# Fitting a minibinder to a methionine-rich surface

How can a protein grip a surface built largely from methionine and glycine? Methionine offers a flexible, oily side chain, while glycine offers only backbone. That was the problem posed by a site on our target, a DUF2267 domain-containing protein from Aurantimonadaceae.

The target sequence: MSQLTDRVAAAADISPDTANQAIGHILAFMREEGDNQAVGEMISKTPGAQDSIAAAGDPSFNGGGIMALGGKLMGLGLDMGQMRTIAVEMVAEAKAAVGEETVDRAISSVPGLAQFV

The starting minibinder, 93 residues long: MKKMFDLEELQEFFEKALQKFEKLAEKGEFTPEVVRRRMAKIVEELEKRGIPPELARKLREIYEKYKDSPPEDALFFLIKLYVAYKEELEKNQ

In silico complex, binder last:
Amino acid sequence: MSQLTDRVAAAADISPDTANQAIGHILAFMREEGDNQAVGEMISKTPGAQDSIAAAGDPSFNGGGIMALGGKLMGLGLDMGQMRTIAVEMVAEAKAAVGEETVDRAISSVPGLAQFV
Amino acid sequence: MKKMFDLEELQEFFEKALQKFEKLAEKGEFTPEVVRRRMAKIVEELEKRGIPPELARKLREIYEKYKDSPPEDALFFLIKLYVAYKEELEKNQ
């Protein structure tokens, strides 16, 4: 279980498995919608990130954008406060792993995501 | 009276709605009053597409919940509307 997964699970008061699933969905979404270079660097350098994507089943969002992501996260049983907490913790961990500039570029490249965090 | 959005139309509608909030934020106009007016307009536009009364009631309840929330909760408002509408579409598969 990665440090990211444990951190998120504790902060959002959810199981490590649910946290892992949520993280995987968010990262897969960013990979589908965001800048390939910035998001790829973030995923490759954040410990556990690729494992979380695999655990989520490498999902696809079918052009539904951040609305489809939100729907999938609600399907995991998450409320809006939990989603915000997860995003905040993921951003903090990613910045520690790859630096603020790369994470900010990745977030800015995904429509609607900057308002979320 | 127009027919309900299909899934592709619904996705385009919400993509445009999100873009308008992003443009307001870029202009420094992402204020409680402006966002509330946009929220109301979004619900009105969805209601014009011949939706069942139960969906209309649910969309209105979501508006009432979020209309006085901080503007940064606008994304959650959009997600709630999208999920409610999409669930109604899935009933008619």

Every structure and binding outcome here came from a computer prediction, and none was measured. At each step, a script made one or more swaps in the incumbent, the best binder design so far.

## 1. Phe76Tyr

We began on the binder's fourth helix, where Phe76 lay against target Met80, Arg84 and Phe116. With tyrosine there, the design was neither a better nor a poorer predicted binder, so phenylalanine stayed.

The new ring met target Met74, Asp79, Met80 and Met83, and binder Leu18 picked up target Met67. The position apparently accepted either aromatic ring.

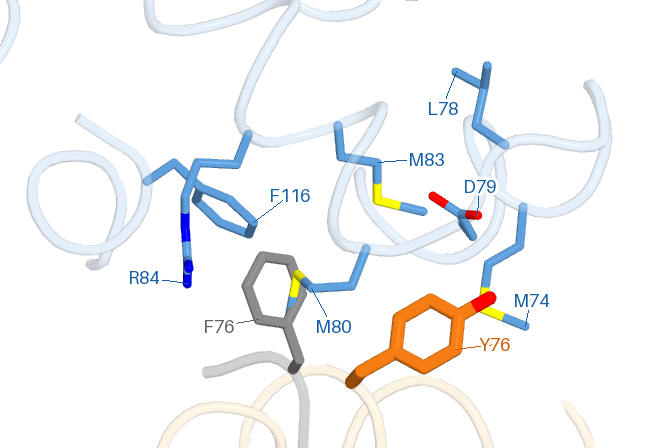
Phe76Tyr, with the old side chain in gray, the new one in orange, and target Met74, Asp79, Met80, Met83, Arg84 and Phe116 among the residues in blue. Each close-up shows one of several predicted models, with close polar atoms joined by dashes; some don't hold up in repeat predictions, and the text doesn't count them.

## 2. Gln11Asn

In the binder's first helix, Gln11, which rested on target Gly64, was shortened to asparagine. The result was a better predicted binder and became the incumbent.

Asn11 hydrogen-bonded to the backbone of target Asn62 and lay against target Gly63 and Gly64, while binder Leu18 gained target Met67. Glycine leaves a loop's backbone accessible, and the shorter amide probably had the reach to use it.

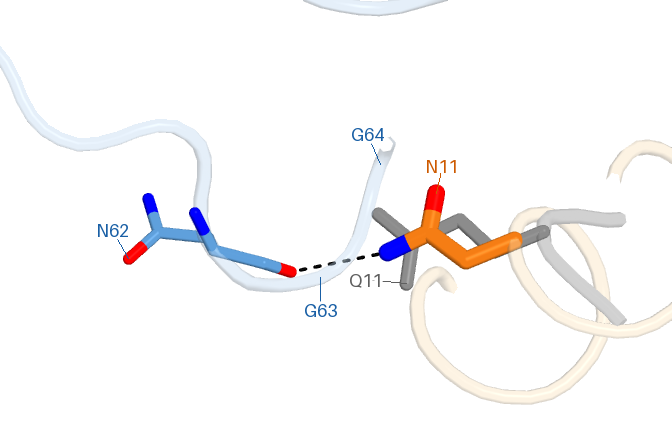
Gln11Asn beside target Asn62, Gly63 and Gly64.

## 3. Asn11Thr

Threonine then replaced that asparagine, which had engaged the target loop from Asn62 to Gly64. This made a far poorer predicted binder, and Asn11 was kept.

The binder could no longer be placed reliably on the target. Threonine can also form hydrogen bonds, but its short, branched side chain may have been unable to mimic the amide.

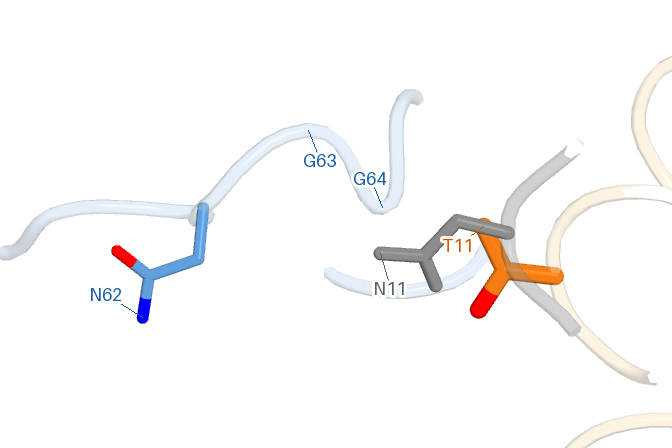
Asn11Thr with target Asn62, Gly63 and Gly64.

## 4. Tyr66Phe

This swap removed the hydroxyl from Tyr66, a residue of the binder's third helix with no lasting target contact. A better predicted binder emerged, and Phe66 was carried forward.

Phenylalanine made no lasting contact at this stage either, so the interface did not explain the gain. One possibility is that a less polar ring settled better among the binder's own helices.

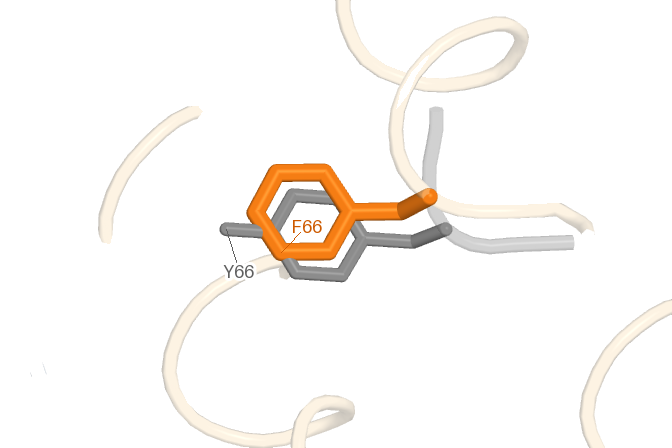
Tyr66Phe, with no target residue near enough to draw.

## 5. Phe76Met + Leu78Phe

In the incumbent, binder Phe76 now touched target Met74, Asp79, Met80 and Met83, and binder Leu78 touched target Met67. Changing them to methionine and phenylalanine, respectively, gave a poorer predicted binder, which was dropped.

Met76 held only target Met80, and Phe78 merely grazed target Met67. Binder Glu72 lost its backbone hydrogen bond to target Arg84, and binder Ile79 left target Met67. Looser packing was the likely cause, though the blame could not be divided.

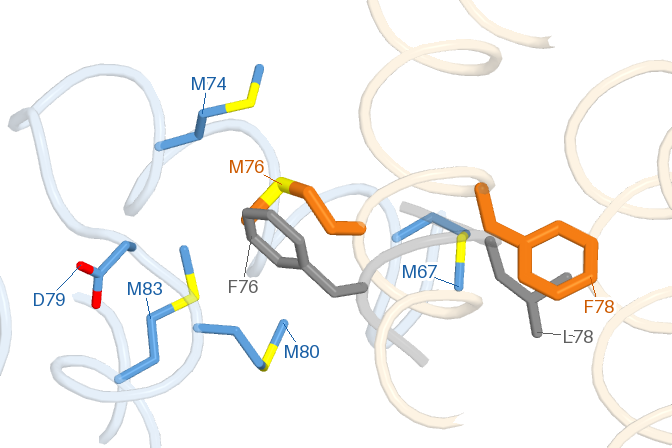
Phe76Met + Leu78Phe among target Met67, Met74, Asp79, Met80 and Met83.

## 6. Phe76Ile

Next, binder Phe76 alone, with those same target neighbors, became isoleucine. The incumbent stayed, because this variant was a poorer predicted binder.

Ile76 reached only target Met80. Binder Glu72, Leu75 and Lys80 also lost their respective contacts with target Arg84, Ile66 and Met74. Taken with the tyrosine and methionine variants, this suggested that a broad aromatic ring spanned the patch better than other oily side chains.

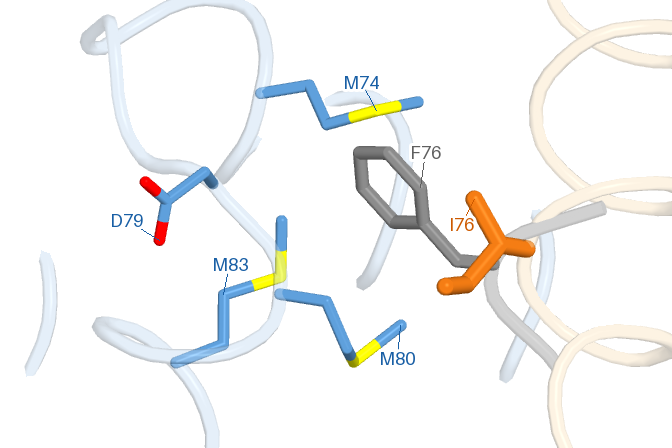
Phe76Ile near target Met74, Asp79, Met80 and Met83.

## 7. Glu72Phe + Leu78Phe

Phenylalanine replaced both binder Glu72, which made a backbone hydrogen bond to target Arg84, and binder Leu78, which leaned on target Met67. The pair produced a much poorer predicted binder and was discarded.

Phe78 still touched target Met67, but Phe72 found no consistent partner. A new side chain can disturb a backbone bond by shifting the chain, and losing a negative charge near arginine may also have mattered. Neither swap was tested alone.

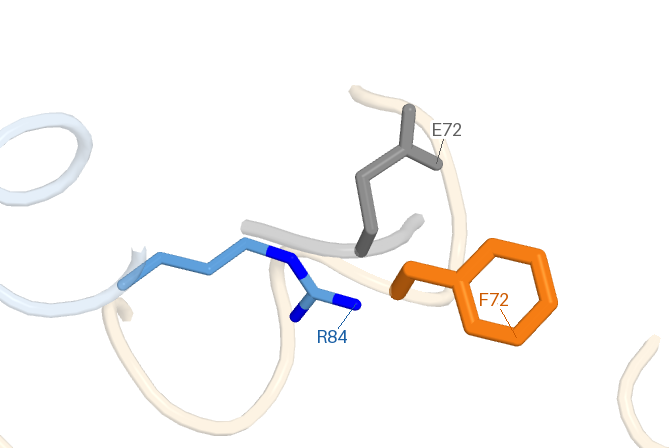
Glu72Phe beside target Arg84.

## 8. Tyr82Lys

Further along the binder's fourth helix, Tyr82, which sat against target Met67, became lysine. As a predicted binder, this design was far poorer, so tyrosine remained.

No trustworthy arrangement of the complex emerged. Aromatic rings pair well with methionine's polarizable sulfur, and a flexible, charged lysine was plausibly a weak substitute.

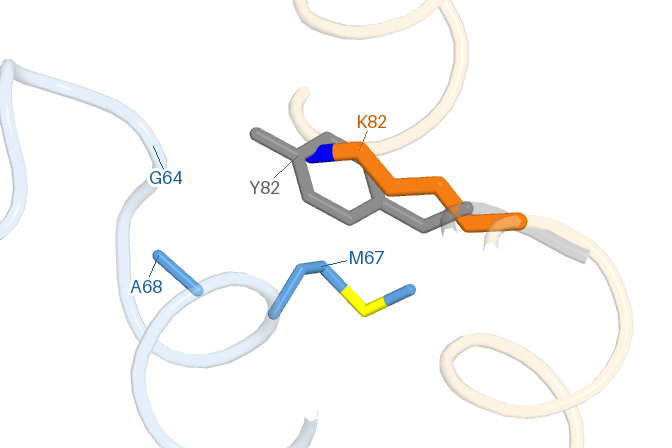
Tyr82Lys with target Gly64, Met67 and Ala68.

## 9. Ile79Ser

Binder Ile79 covered target Met67 and Gly70. Putting serine there left a poorer predicted binder, and the swap was not kept.

Ser79 hydrogen-bonded to the backbone of target Met67 and still touched target Gly70. Binder Tyr82 gained target Gly64, while binder Leu78 lost target Met67. Notice that a new hydrogen bond was not enough: it probably could not repay the loss of nonpolar bulk.

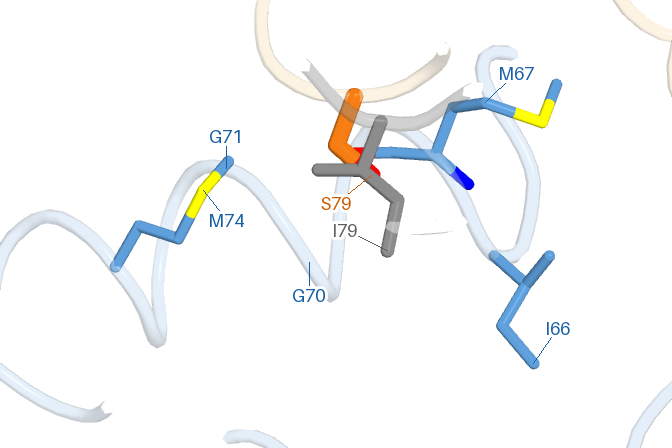
Ile79Ser facing target Ile66, Met67, Gly70, Gly71 and Met74.

## 10. Glu87Asn

Late in the binder's fourth helix, Glu87 had no persistent target contact and was exchanged for asparagine. The variant was a comparable predicted binder, leaving the incumbent in place.

Asn87 likewise stayed clear of the target, so this charge seemed to matter little.

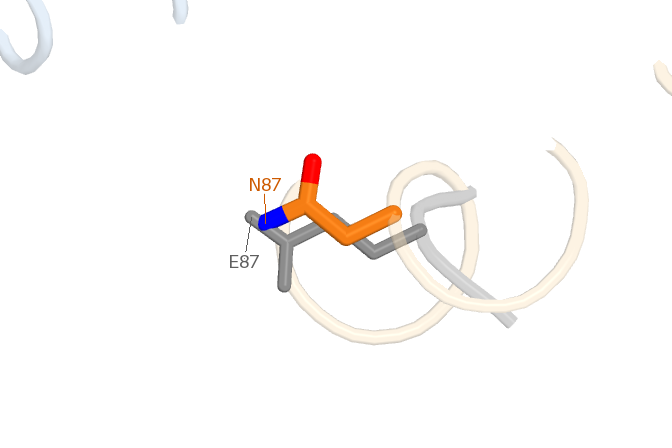
Glu87Asn, with no target residue within drawing distance.

## 11. Leu18Ile + Ile79Thr

Binder Leu18, on target Met67, became isoleucine, while binder Ile79, on target Met67 and Gly70, became threonine. Together they made a far poorer predicted binder, and neither was retained.

Ile18 kept target Met67, whereas Thr79 gave it up and lay against target Gly70 and Met74. As with serine, polarity at position 79 may have been costly, but altered branching at position 18 could also have contributed.

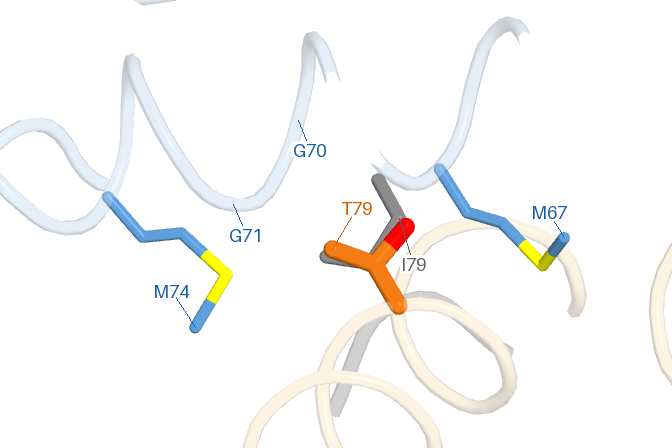
Ile79Thr near target Met67, Gly70, Gly71 and Met74.

## 12. Asn11Gln + Leu78Ala

Here binder Asn11 reverted to glutamine and binder Leu78 shrank to alanine. The asparagine had touched target Gly63 and Gly64, bonding in this model to the Gly63 backbone, and the leucine had touched target Met67. What resulted was a much poorer predicted binder, so the incumbent held.

Gln11 met only target Gly64, without the hydrogen bond, and Ala78 still reached target Met67. The reversal agreed with step 2, although alanine's smaller surface may have added to the loss.

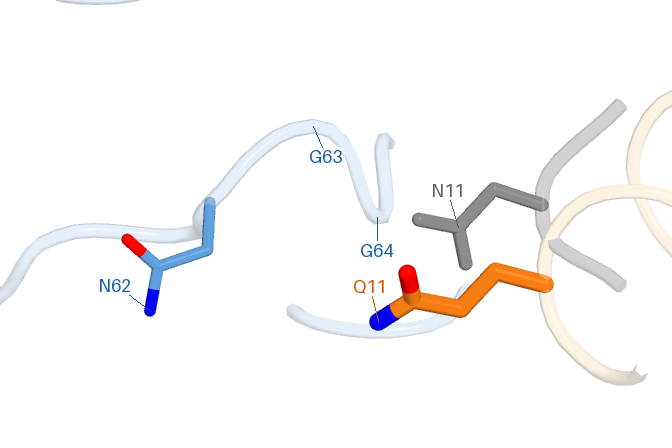
Asn11Gln alongside target Asn62, Gly63 and Gly64.

## 13. Phe21Tyr + Lys80Tyr

Tyrosine replaced both Phe21, in the binder's first helix and without a regular target partner, and binder Lys80, which lay on target Met74. This design was a better predicted binder and took over as incumbent.

Tyr21 just brushed target Gln115, and Tyr80 kept the contact with target Met74. A ring probably suited that methionine better than lysine had, but the swaps arrived together and neither could claim the credit.

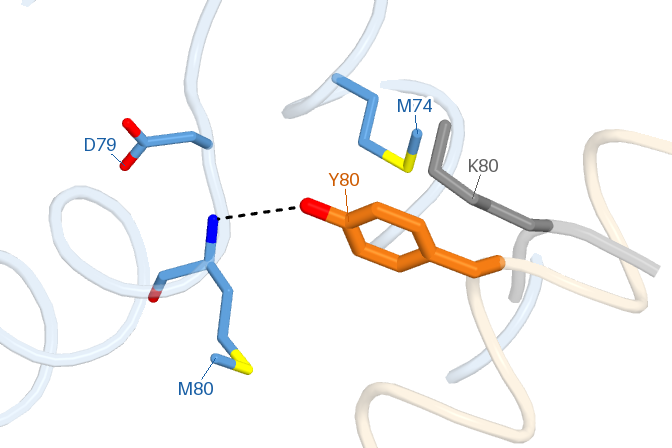
Lys80Tyr with target Met74, Asp79 and Met80.

## 14. Glu72Asp

Binder Glu72, with its backbone hydrogen bond to target Arg84, was shortened to aspartate. The two designs were about equal as predicted binders, and glutamate stayed.

Asp72 preserved both the bond and the negative charge, which probably made side-chain length unimportant.

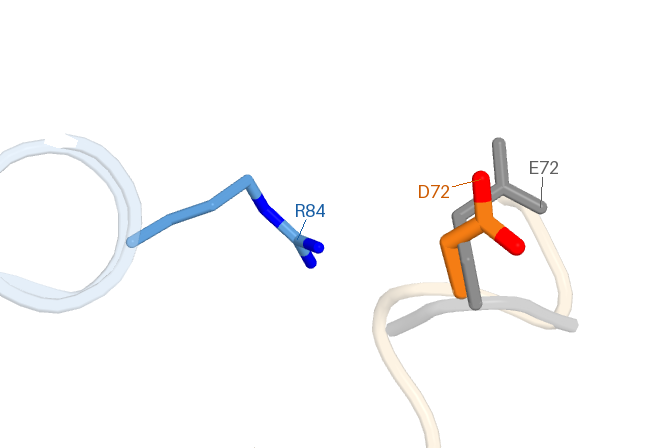
Glu72Asp next to target Arg84.

## 15. Phe30Asn

In a binder loop, Phe30, which had no sustained contact with the target, became asparagine. This yielded a similar predicted binder, and the incumbent was unchanged.

Asn30 did not engage the target either. Even a large chemical change seemed tolerable at this position outside the interface.

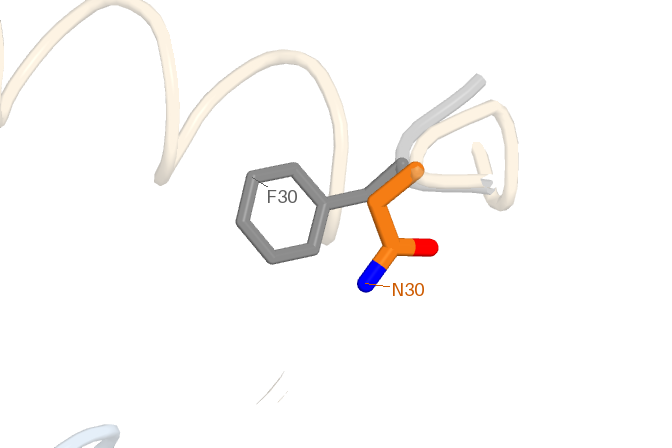
Phe30Asn, with no target residue close enough to appear.

## 16. Val83Trp

Back on the fourth helix, binder Val83 touched target Met74 and was swapped for tryptophan. The design proved a far poorer predicted binder and was set aside.

Trp83 spread across target Gly71, Met74 and Gly75, yet binder Asn11 and Glu72 lost their hydrogen bonds to target Asn62 and Arg84, respectively. The bulky ring may have acted as a wedge, gaining local contact while displacing the rest of the binder.

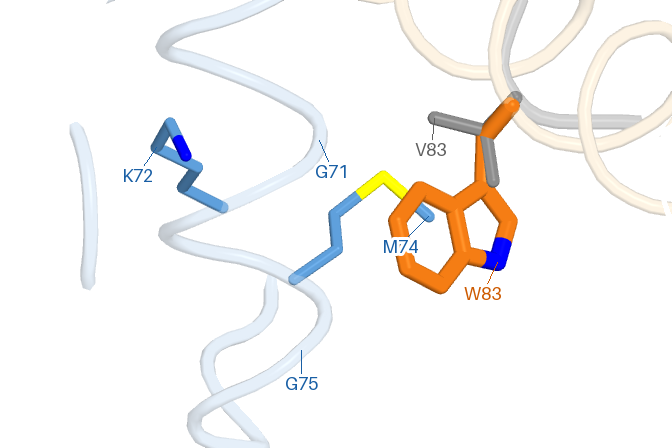
Val83Trp facing target Gly71, Lys72, Met74 and Gly75.

## 17. Phe66Ala

Binder Phe66, which by now rested on target Met80, was cut back to alanine. That gave a poorer predicted binder, so the ring stayed.

Ala66 had no stable target contact. Binder Phe77 picked up target Met80, but binder Asn11 lost its bond to target Asn62. Since phenylalanine outperformed both tyrosine and alanine, the position appeared to favor bulk without a polar tip.

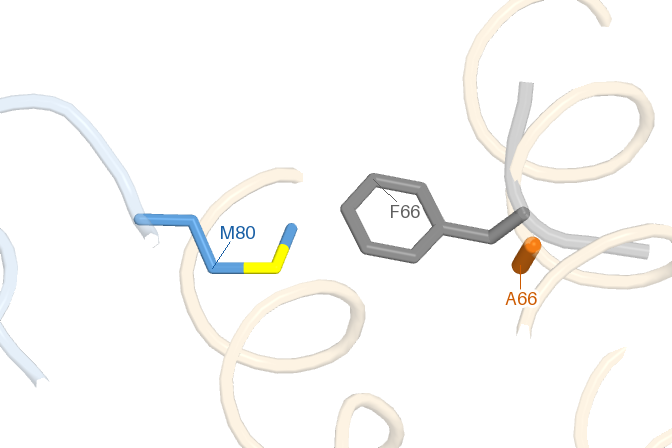
Phe66Ala near target Met80.

## What this target wanted

The overall best design came from step 13 and carried Gln11Asn + Phe21Tyr + Tyr66Phe + Lys80Tyr. It was a far better predicted binder than the start, with a confidently modelled interface.

Its sequence: MKKMFDLEELNEFFEKALQKYEKLAEKGEFTPEVVRRRMAKIVEELEKRGIPPELARKLREIYEKFKDSPPEDALFFLIYLYVAYKEELEKNQ

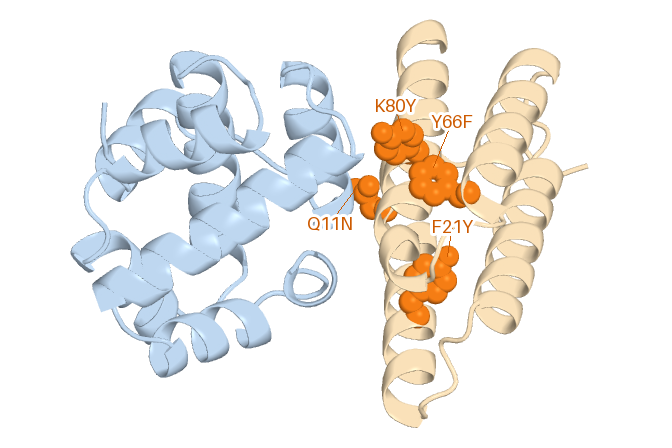
The whole final complex, with the target in pale blue, the binder in pale orange, and side chains that differ from the start as orange spheres.

The predictions favored a nonpolar face laid over the target's methionines, mostly by the binder's fourth helix. That meant an aromatic ring at binder position 76 for the patch around target Met80, a phenylalanine at binder position 66, and binder Leu78, Ile79 and Tyr82 around target Met67. Binder Phe14 and Leu18 joined that last cluster, and binder Leu75 covered target Ile66 and Phe116. Target Met74 was met by the binder's compact Val83 and by Tyr80, which was favored jointly with Tyr21.

Polar contacts framed this face. The predictions preferred asparagine at binder position 11 for the target's glycine loop, and accepted either acidic residue at binder position 72. Binder Asp73 formed a salt bridge with target Arg84, and binder Glu22 bonded to the backbone of target Gly112, though neither was varied.

The predictions argued against threonine or glutamine at binder position 11, losing the ring at 66 or 76, a small polar residue at 79, lysine at 82 and tryptophan at 83. They favored nonpolar side chains sized to cover the methionines while leaving the surrounding hydrogen bonds within reach.